Side-chain requirements of a minibinder against a Magnetospirillum diguanylate cyclase

A protein surface that mixes hydrocarbon, charged side chains and an exposed strand poses a difficult chemical problem. A partner must cover the nonpolar parts while compensating the polar groups for the water they lose. Such a site was examined on a response regulator receiver modulated diguanylate cyclase from Magnetospirillum, whose sequence here may represent only one domain.

Target sequence: MVMTDPIRILIVDDEPANIQILHAAVSPLGPVQFARSGEQALKLARANPPDVVLLDVVMPDLDGFAVTRALRADPATAGMMVVLVSGSSADADVECGLESGADDFIAKPVAPALIRQRVRLLAELAHRRR

Starting binder, 81 residues: NLYERALRRFIREYEDGDGELVEIFESAFVRAREVSDDPNEIFEALLEIFEEGGDEELMDLQFEFFNMLVAELEEEERRRR

A model of the two together, with the target as the first chain:
């Protein structure tokens, strides 16, 4: 497994416009799947485990912090790389992200080159831990 | 081809009485395929069209189809090894 292997990515966001922006940024890195709710994200992550989850913080039913905690609590998904994507960079939101166990926190609007760089780095770290 | 097989399977498995929605999706997919063979370009073209039209149900159908397509492609890759 080397850095040129395709990176499996799960995008979790309830807004199609946000999904479009993230997909355009990261789809060159590998195959992408989509969830529009926290519950769907957990189901997909277990059924087809991604290397990296791009996870919106604000969602109607189960927010990104709660999804992160659920992923960490299940041994099958506990090691997944999780990037929280938020419209807020407030210190409290960053602190909540760290306490939930996320690997990175990126503020909106998302710079495509930045998120590609972060996803590559996290996927490489995941590969090395294997 | 793999895309056409995946589309036929998707249509068969998502039979729910809303044949018009599925027909609209199929027609849009076939037209996008005439321009590009790249699944990422097809996905983005479809999403732009459906989002501009405010077609929430078509966007949901699109996400379901492409989630299934990714799973099929990964399964096919494993069988070839």
């Amino acid at each position: 497994m080397v850095m040129t292997d395709p990176i499996r990515i799960l995008i979790v966001d309830d807004e199609p416009a946000n999904i479009q922006i993230l997909h355009a940024a990261v789809s060159p890195l590998g195959p992408v799947q989509f969830a529009r709710s926290g519950e769907q994200a957990l189901k997909l992550a277990r059924a087809n485990p991604p290397d990296v989850v791009l996870l919106d913080v604000v969602m109607p039913d189960l927010d990104g912090f709660a999804v992160t905690r659920a992923l960490r609590a299940d041994p099958a998904t506990a090691g997944m790389m999780v990037v929280l994507v938020s419209g807020s960079s407030a210190d409290a939101d960053v602190e909540c992200g760290l306490e939930s166990g996320a690997d990175d926190f990126i503020a909106k609007p998302v710079a495509p080159a930045l998120i590609r760089q972060r996803v590559r780095l996290l996927a490489e770290l995941a590969h090395r831990r294997r | 081809n793999l895309y056409e097989r995946a589309l036929r399977r998707f249509i068969r498995e998502y039979e729910d009485g809303d044949g018009e929605l599925v027909e609209i999706f199929e027609s849009a997919f076939v037209r996008a395929r005439e321009v590009s063979d790249d699944p990422n370009e097809i996905f983005e073209a479809l999403l732009e069209i459906f989002e501009e039209g405010g077609d929430e149900e078509l966007m949901d159908l699109q996400f379901e189809f492409f989630n299934m397509l990714v799973a099929e492609l990964e399964e096919e890759e494993r069988r070839r090894r």

All structures and outcomes were computed, by comparing predicted interfaces, and none was measured.

The binder's third helix initially lay against a target helical stretch running from Pro16 to Ser27. Its fourth helix reached across to the target strand bearing Gln33 and Phe34, and to the loop residues Arg8, Arg36 and Asn48. Each variant was built from the best design so far, termed the incumbent, and compared with it.

1. N67Y replaced Asn67 in the binder's fourth helix, which lay against target Gln33 and Phe34 and made hydrogen bonds involving the backbone there. The variant was predicted to be strongly affinity-lowering. It could not be placed reliably on the target. A small amide suits the exposed backbone of a strand, and a bulky phenol probably could not reproduce that geometry.

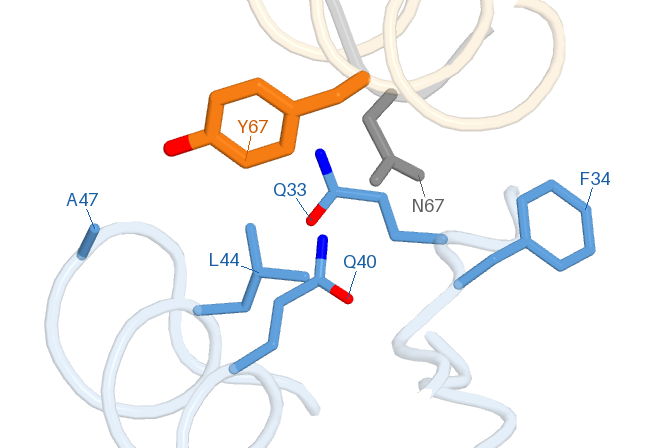
N67Y is overlaid on the earlier pose near target Gln33 and Phe34, with the old side chain gray, the new one orange and target residues blue. Each close-up shows one of several predicted models, with close polar atoms joined by dashes; a bond that most other predictions lack is treated as absent in the text.

2. F43M/M59E altered binder Phe43, which rested on target His23 and Phe34 from the third helix, and Met59, which met target Pro16 from the fourth. The pair appeared highly detrimental to predicted binding. No dependable bound arrangement emerged. Losing an aromatic ring and setting a carboxylate beside proline were both plausible costs, but they could not be separated.

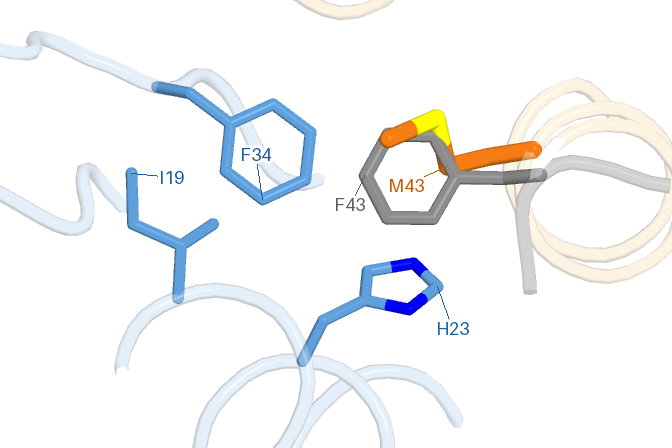
F43M is shown with target Ile19, His23 and Phe34.

3. F43H/N67W changed the binder's ring against target His23 and Phe34, together with its amide at the target strand. Relative to the incumbent, the result was modelled as a much poorer binder. Its position on the target was uncertain. Histidine is more polar than phenylalanine and tryptophan far larger than asparagine, so either could have disrupted the fit.

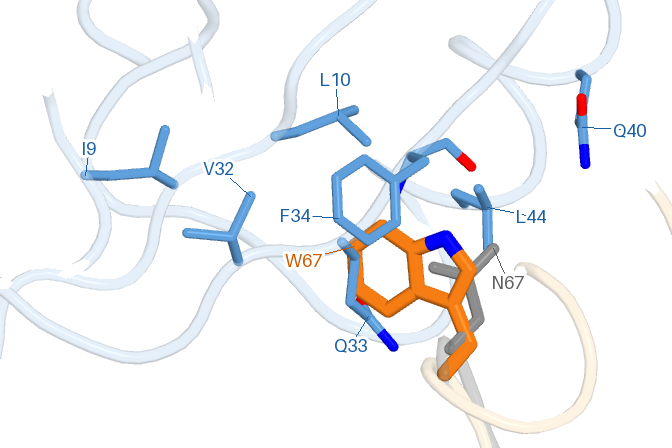
N67W is overlaid on the earlier pose near target Val32, Gln33 and Phe34.

4. E44Q/L47V concerned the binder's third helix, where Glu44 hydrogen-bonded to target His23 and touched Ala24, and Leu47 leaned on target Gln20. The computed binding outcome was a large loss. No trustworthy complex was obtained. Neutral glutamine may have been a weaker partner for the histidine, and valine favors helices less than leucine does, but neither substitution was isolated.

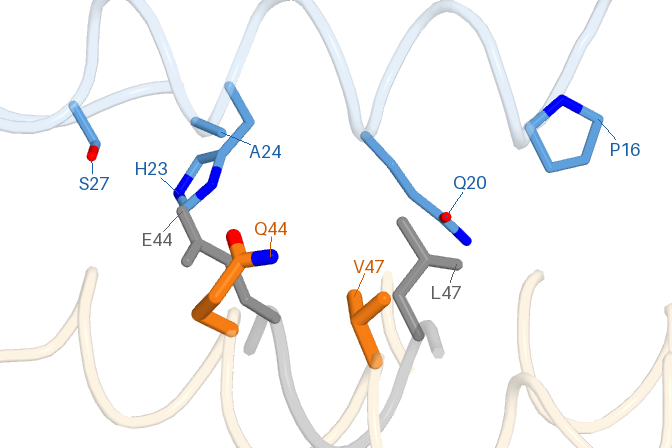
E44Q and L47V are shown with target Gln20, His23 and Ala24.

5. N67Y/E74D combined tyrosine at the binder's strand-facing position with a shortening of Glu74, which touched target Arg8 and hydrogen-bonded to target Asn48. Predicted affinity sank far below that of the incumbent. The binding mode was again unresolved. Since N67Y alone had done the same, little could be inferred about the aspartate.

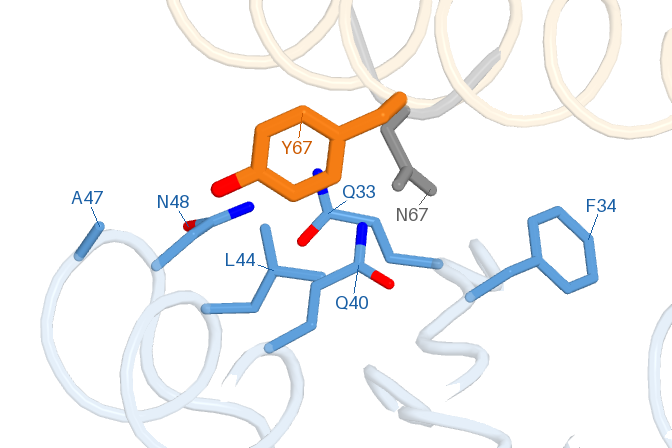
N67Y is overlaid on the earlier pose near target Gln33, Phe34 and Asn48.

6. N67L exchanged the binder's amide beside target Gln33 and Phe34 for a hydrocarbon of similar size. The variant was classed as strongly affinity-lowering in the prediction. It had no well-defined placement. Because leucine approximates the shape of asparagine but offers no side-chain hydrogen bonds, bulk alone seemed insufficient to explain the earlier losses at this position.

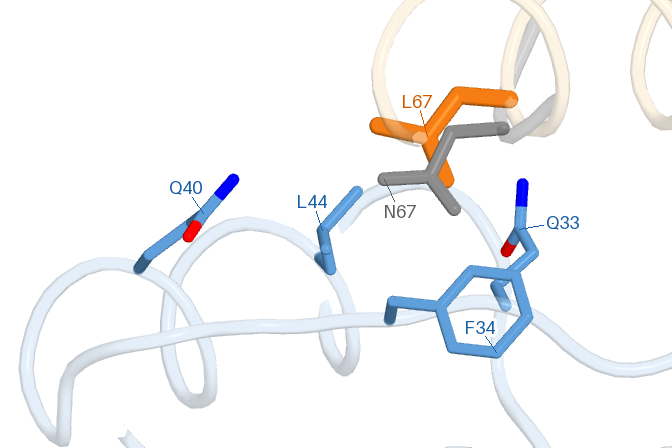
N67L is overlaid on the earlier pose near target Gln33 and Phe34.

7. E64Q/F66W modified the binder's fourth helix at Glu64, which had no persistent target contact, and Phe66, which only grazed target Phe34. The pair appeared detrimental to modelled binding. Gln64 remained uninvolved, while Trp66 settled against Phe34. The added contact did not explain the decline, which could have arisen from either substitution.

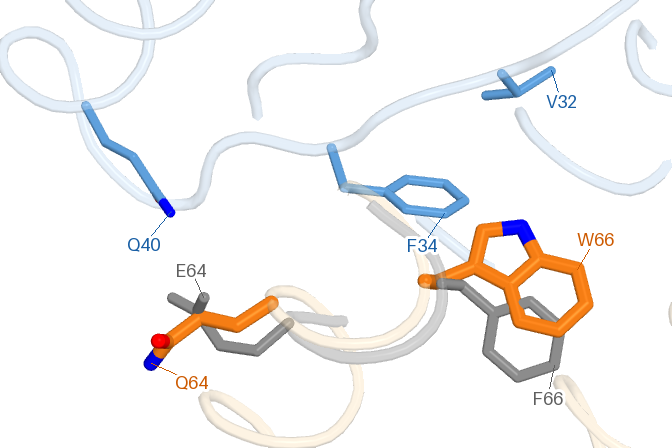
F66W and E64Q are shown with target Val32, Phe34 and Gln40.

8. L47P/N67D replaced binder Leu47, beside target Gln20, and binder Asn67, at the target strand. Against the incumbent, this made a far poorer predicted binder. No credible docked structure resulted. Proline tends to break helices, and aspartate lacks the amide hydrogens that asparagine can donate to a backbone carbonyl, so either change might have sufficed.

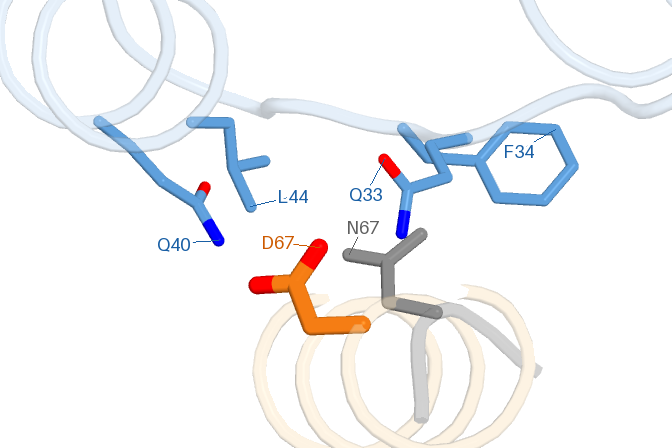
N67D is overlaid on the earlier pose near target Gln33 and Phe34.

9. E56K reversed the charge of binder Glu56, a fourth-helix residue that formed a salt bridge with target Arg36. The predicted outcome for binding was a loss. Lys56 stood close to the arginine, suggesting that an attraction had been exchanged for a repulsion. The incumbent was still the starting design.

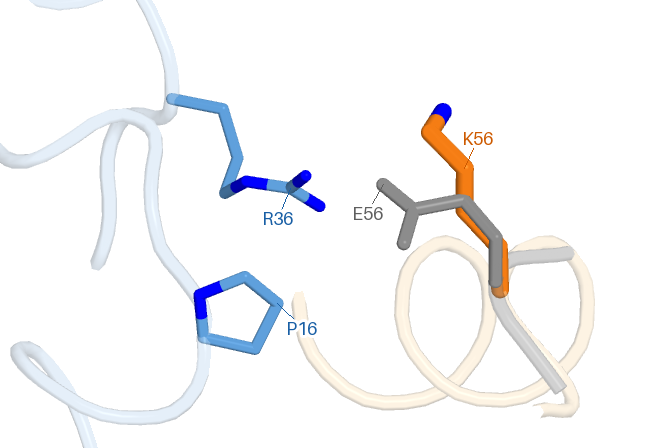
E56K is shown with target Pro16 and Arg36.

10. A71V enlarged binder Ala71, which lightly brushed target Gln33 from the fourth helix. Predicted affinity rose above that of the incumbent. Val71 made only marginal contact with target Gln33 and Asn48, and binder Glu74 lost its hydrogen bond to Asn48. The extra methyl groups may have filled space at the rim, although the contacts gave no clear explanation. This variant became the incumbent.

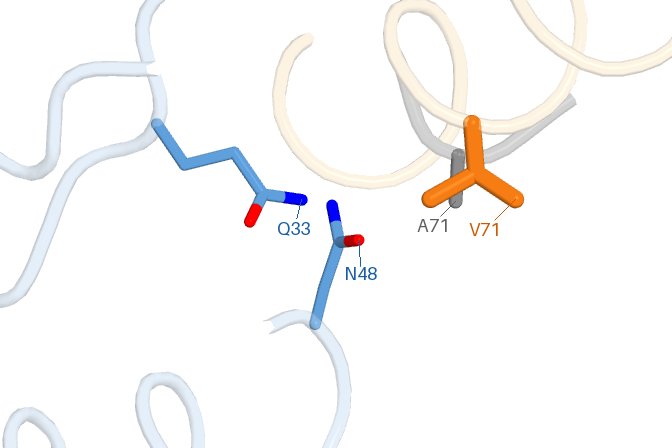
A71V is shown with target Gln33 and Asn48.

11. G53A added a methyl group at binder Gly53, a third-helix residue with no lasting target contact. The variant was predicted to be affinity-preserving. Ala53 likewise stayed clear of the target, and any help that alanine gave the helix was not evident in the outcome. The substitution was not retained.

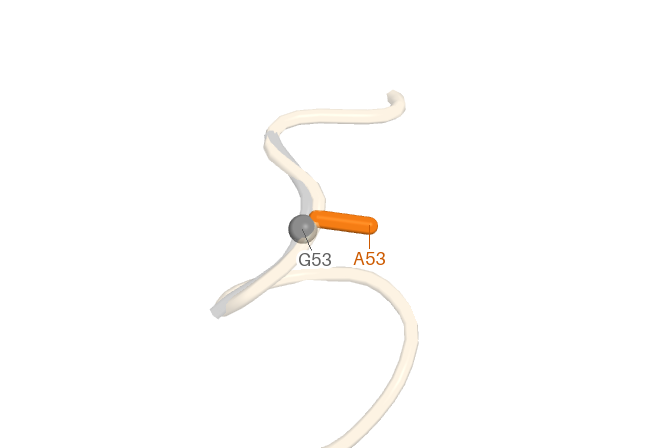
G53A is shown with no target residue near enough to be drawn.

12. L47A truncated the binder leucine that lay against target Gln20. The change appeared inconsequential for predicted binding. Ala47 still reached Gln20. Binder Glu56 and Phe63 gained contact with target Pro16, and binder Glu64 a hydrogen bond to target Gln40, while binder Glu51 lost its hold on target Ala17. These shifts may have offset one another. Leucine was kept, though its bulk seemed dispensable, so the earlier losses with valine and proline more likely reflected helix geometry or the accompanying substitutions.

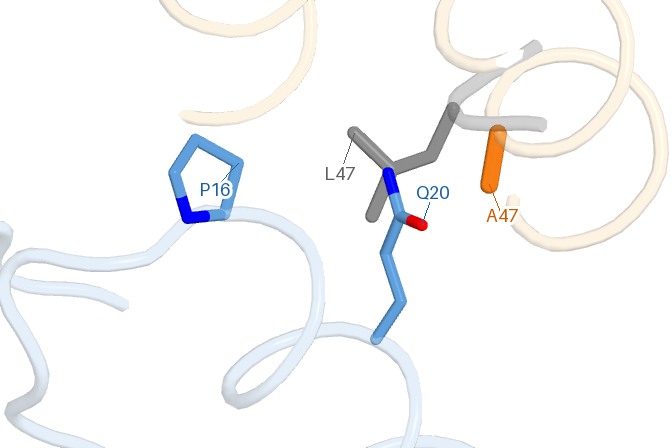
L47A is shown with target Pro16 and Gln20.

13. E51I/F63L altered both contacting helices of the binder. Glu51 had touched target Pro16 and Ala17 and hydrogen-bonded to the latter's backbone, while Phe63 had met target Ile19, Phe34 and Arg36. Relative to the incumbent, the variant was a better predicted binder. Ile51 lay against Pro16 and Gln20 without that hydrogen bond, and Leu63 retained Phe34 and Arg36 but no longer reached Ile19. Hydrocarbon may have suited the proline better than a carboxylate did, or leucine may have fitted more easily than the ring. Neither could be credited alone, and both were carried forward.

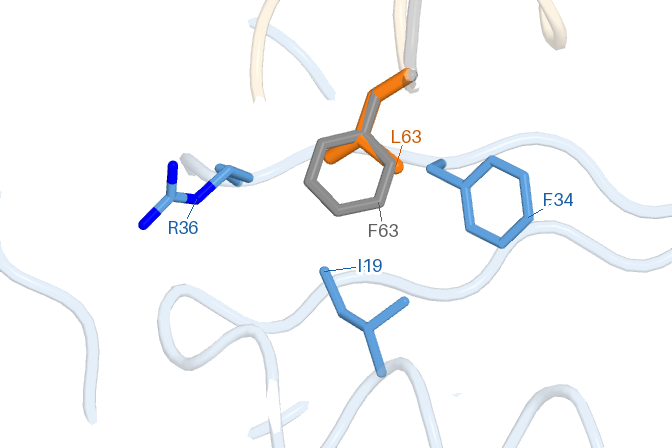
F63L is shown with target Ile19, Phe34 and Arg36.

14. M59I placed a branched side chain where binder Met59 had touched target Pro16. The computed binding outcome was a gain. Ile59 met the same proline, so the advantage may have come from a closer fit or from a less flexible side chain having less freedom to lose. A nonpolar preference here was also consistent with the earlier loss in the variant containing M59E. Ile59 joined the incumbent.

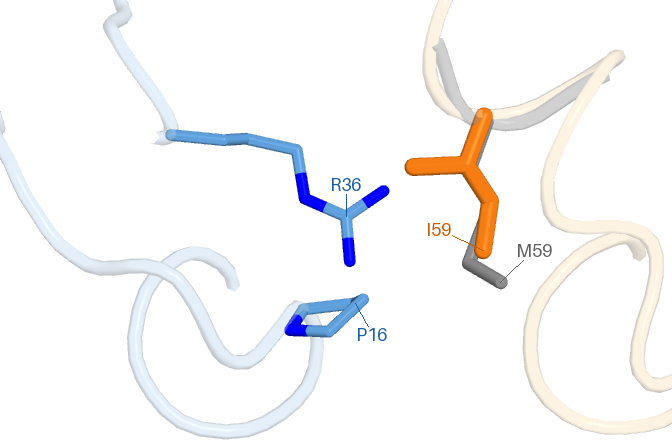
M59I is shown with target Pro16 and Arg36.

15. F66L removed the ring of binder Phe66, which scarcely reached target Phe34. Predicted affinity fell far below that of the incumbent. Leu66 pressed against Phe34 and binder Leu63 gained contact with target Ile19, but binder Asn40, in the third helix, lost its hydrogen bond to the backbone of target Ser27. This distant effect suggested that Phe66 helped to position the binder's helices.

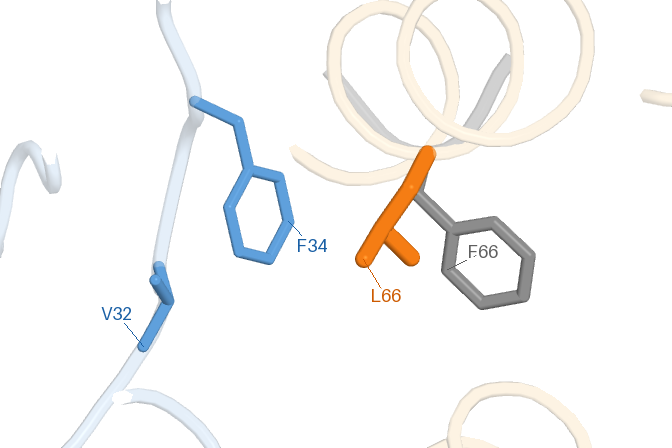
F66L is shown with target Val32 and Phe34.

16. E56D/L63E shortened the binder acid paired with target Arg36 and introduced another at Leu63, which lay against target Phe34 and Arg36. The variant was modelled as strongly affinity-lowering. It could not be positioned with any certainty. Burying a carboxylate against Phe34 was a plausible penalty despite the nearby arginine, although the shorter reach of Asp56 may also have mattered.

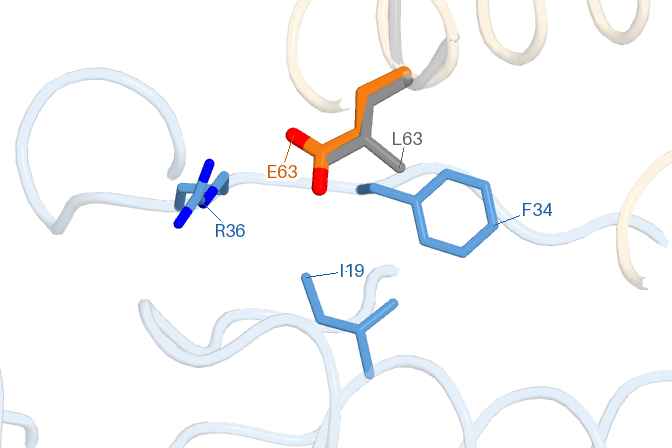
L63E is overlaid on the earlier pose near target Ile19, Phe34 and Arg36.

17. V30H changed Val30 in the binder's second helix, which had no regular contact with the target. The substitution appeared immaterial to predicted binding. His30 also remained outside the interface, which probably accounted for the tolerance, and valine was kept.

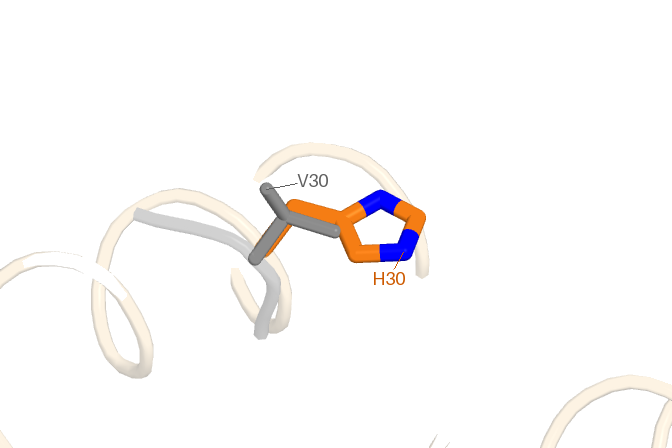
V30H is shown with no target residue within drawing range.

18. F65Y added a hydroxyl to binder Phe65, a fourth-helix residue without sustained target contact. Compared with the incumbent, it gave a roughly equivalent predicted binder. Tyr65 found no target partner, and preserving the ring presumably left local packing intact. The incumbent was unchanged.

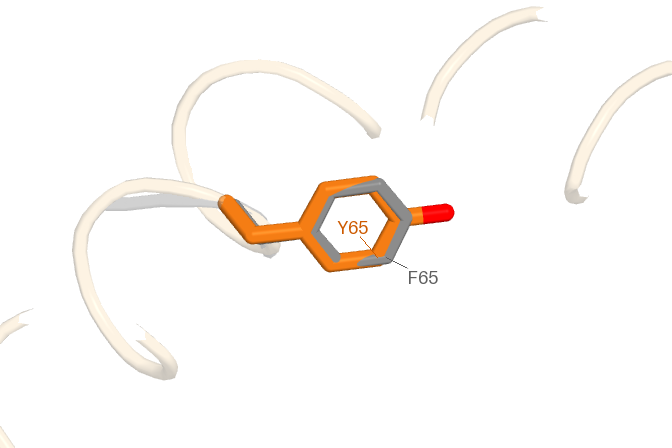
F65Y is shown with no target residue close enough to appear.

19. D18L/F66M replaced binder Asp18, a loop residue with no consistent target contact, and Phe66, at the fringe of target Phe34. The predicted binding outcome was a loss. Leu18 stayed out of the interface, while Met66 rested on Phe34. As with F66L, binder Leu63 reached target Ile19 and binder Asn40 lost its hydrogen bond to target Ser27. The repeated pattern implicated position 66, without excluding a contribution from D18L.

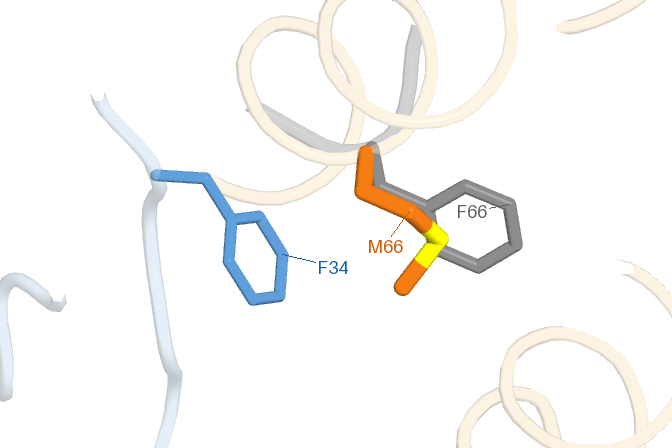
F66M is shown with target Phe34.

The best design overall was variant 14, which carried E51I/M59I/F63L/A71V. It was predicted to bind far better than the starting design, and its interface was modelled with confidence.

Final binder sequence: NLYERALRRFIREYEDGDGELVEIFESAFVRAREVSDDPNEIFEALLEIFIEGGDEELIDLQLEFFNMLVVELEEEERRRR

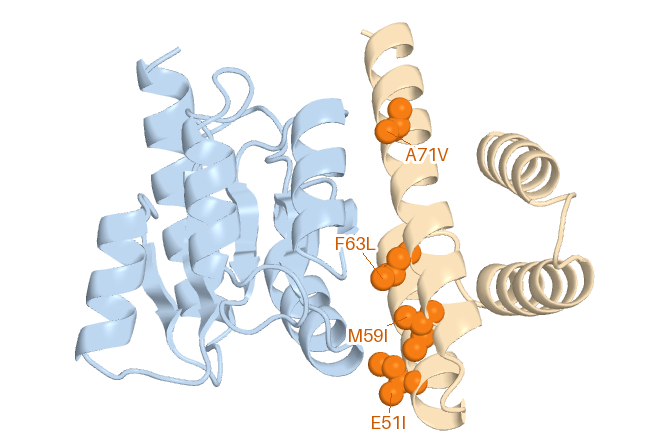
The whole final complex is shown with the target pale blue, the binder pale orange and the side chains that differ from the start as orange spheres.

Taken together, the predictions favored a compact nonpolar center flanked by matched polar groups. Target Pro16 was best covered by branched hydrocarbon, supplied by binder Ile51 and Ile59, and target Phe34 by binder Leu63 and Phe43, the latter also meeting target His23. Binder position 47 accepted leucine or alanine against target Gln20, and valine was preferred to alanine at position 71 on the rim.

Among polar positions, the predictions favored a small amide at binder Asn67 to hydrogen-bond with the target strand at Gln33 and Phe34, with binder Val70 alongside. Acids faced the target's arginines: binder Glu56 and Asp60 paired with Arg36, and Glu74 ultimately paired with Arg8. Binder Asn40 and Glu44 supplied hydrogen bonds to target Ser27 and His23, respectively, although neither was varied alone.

The predictions disfavored replacing binder Asn67, placing positive charge at position 56, and exchanging Phe66, even for residues that touched the target more closely. On the weaker evidence of paired substitutions, they also argued against acids at binder positions 59 and 63, loss of the phenyl ring at 43, and proline within the third helix.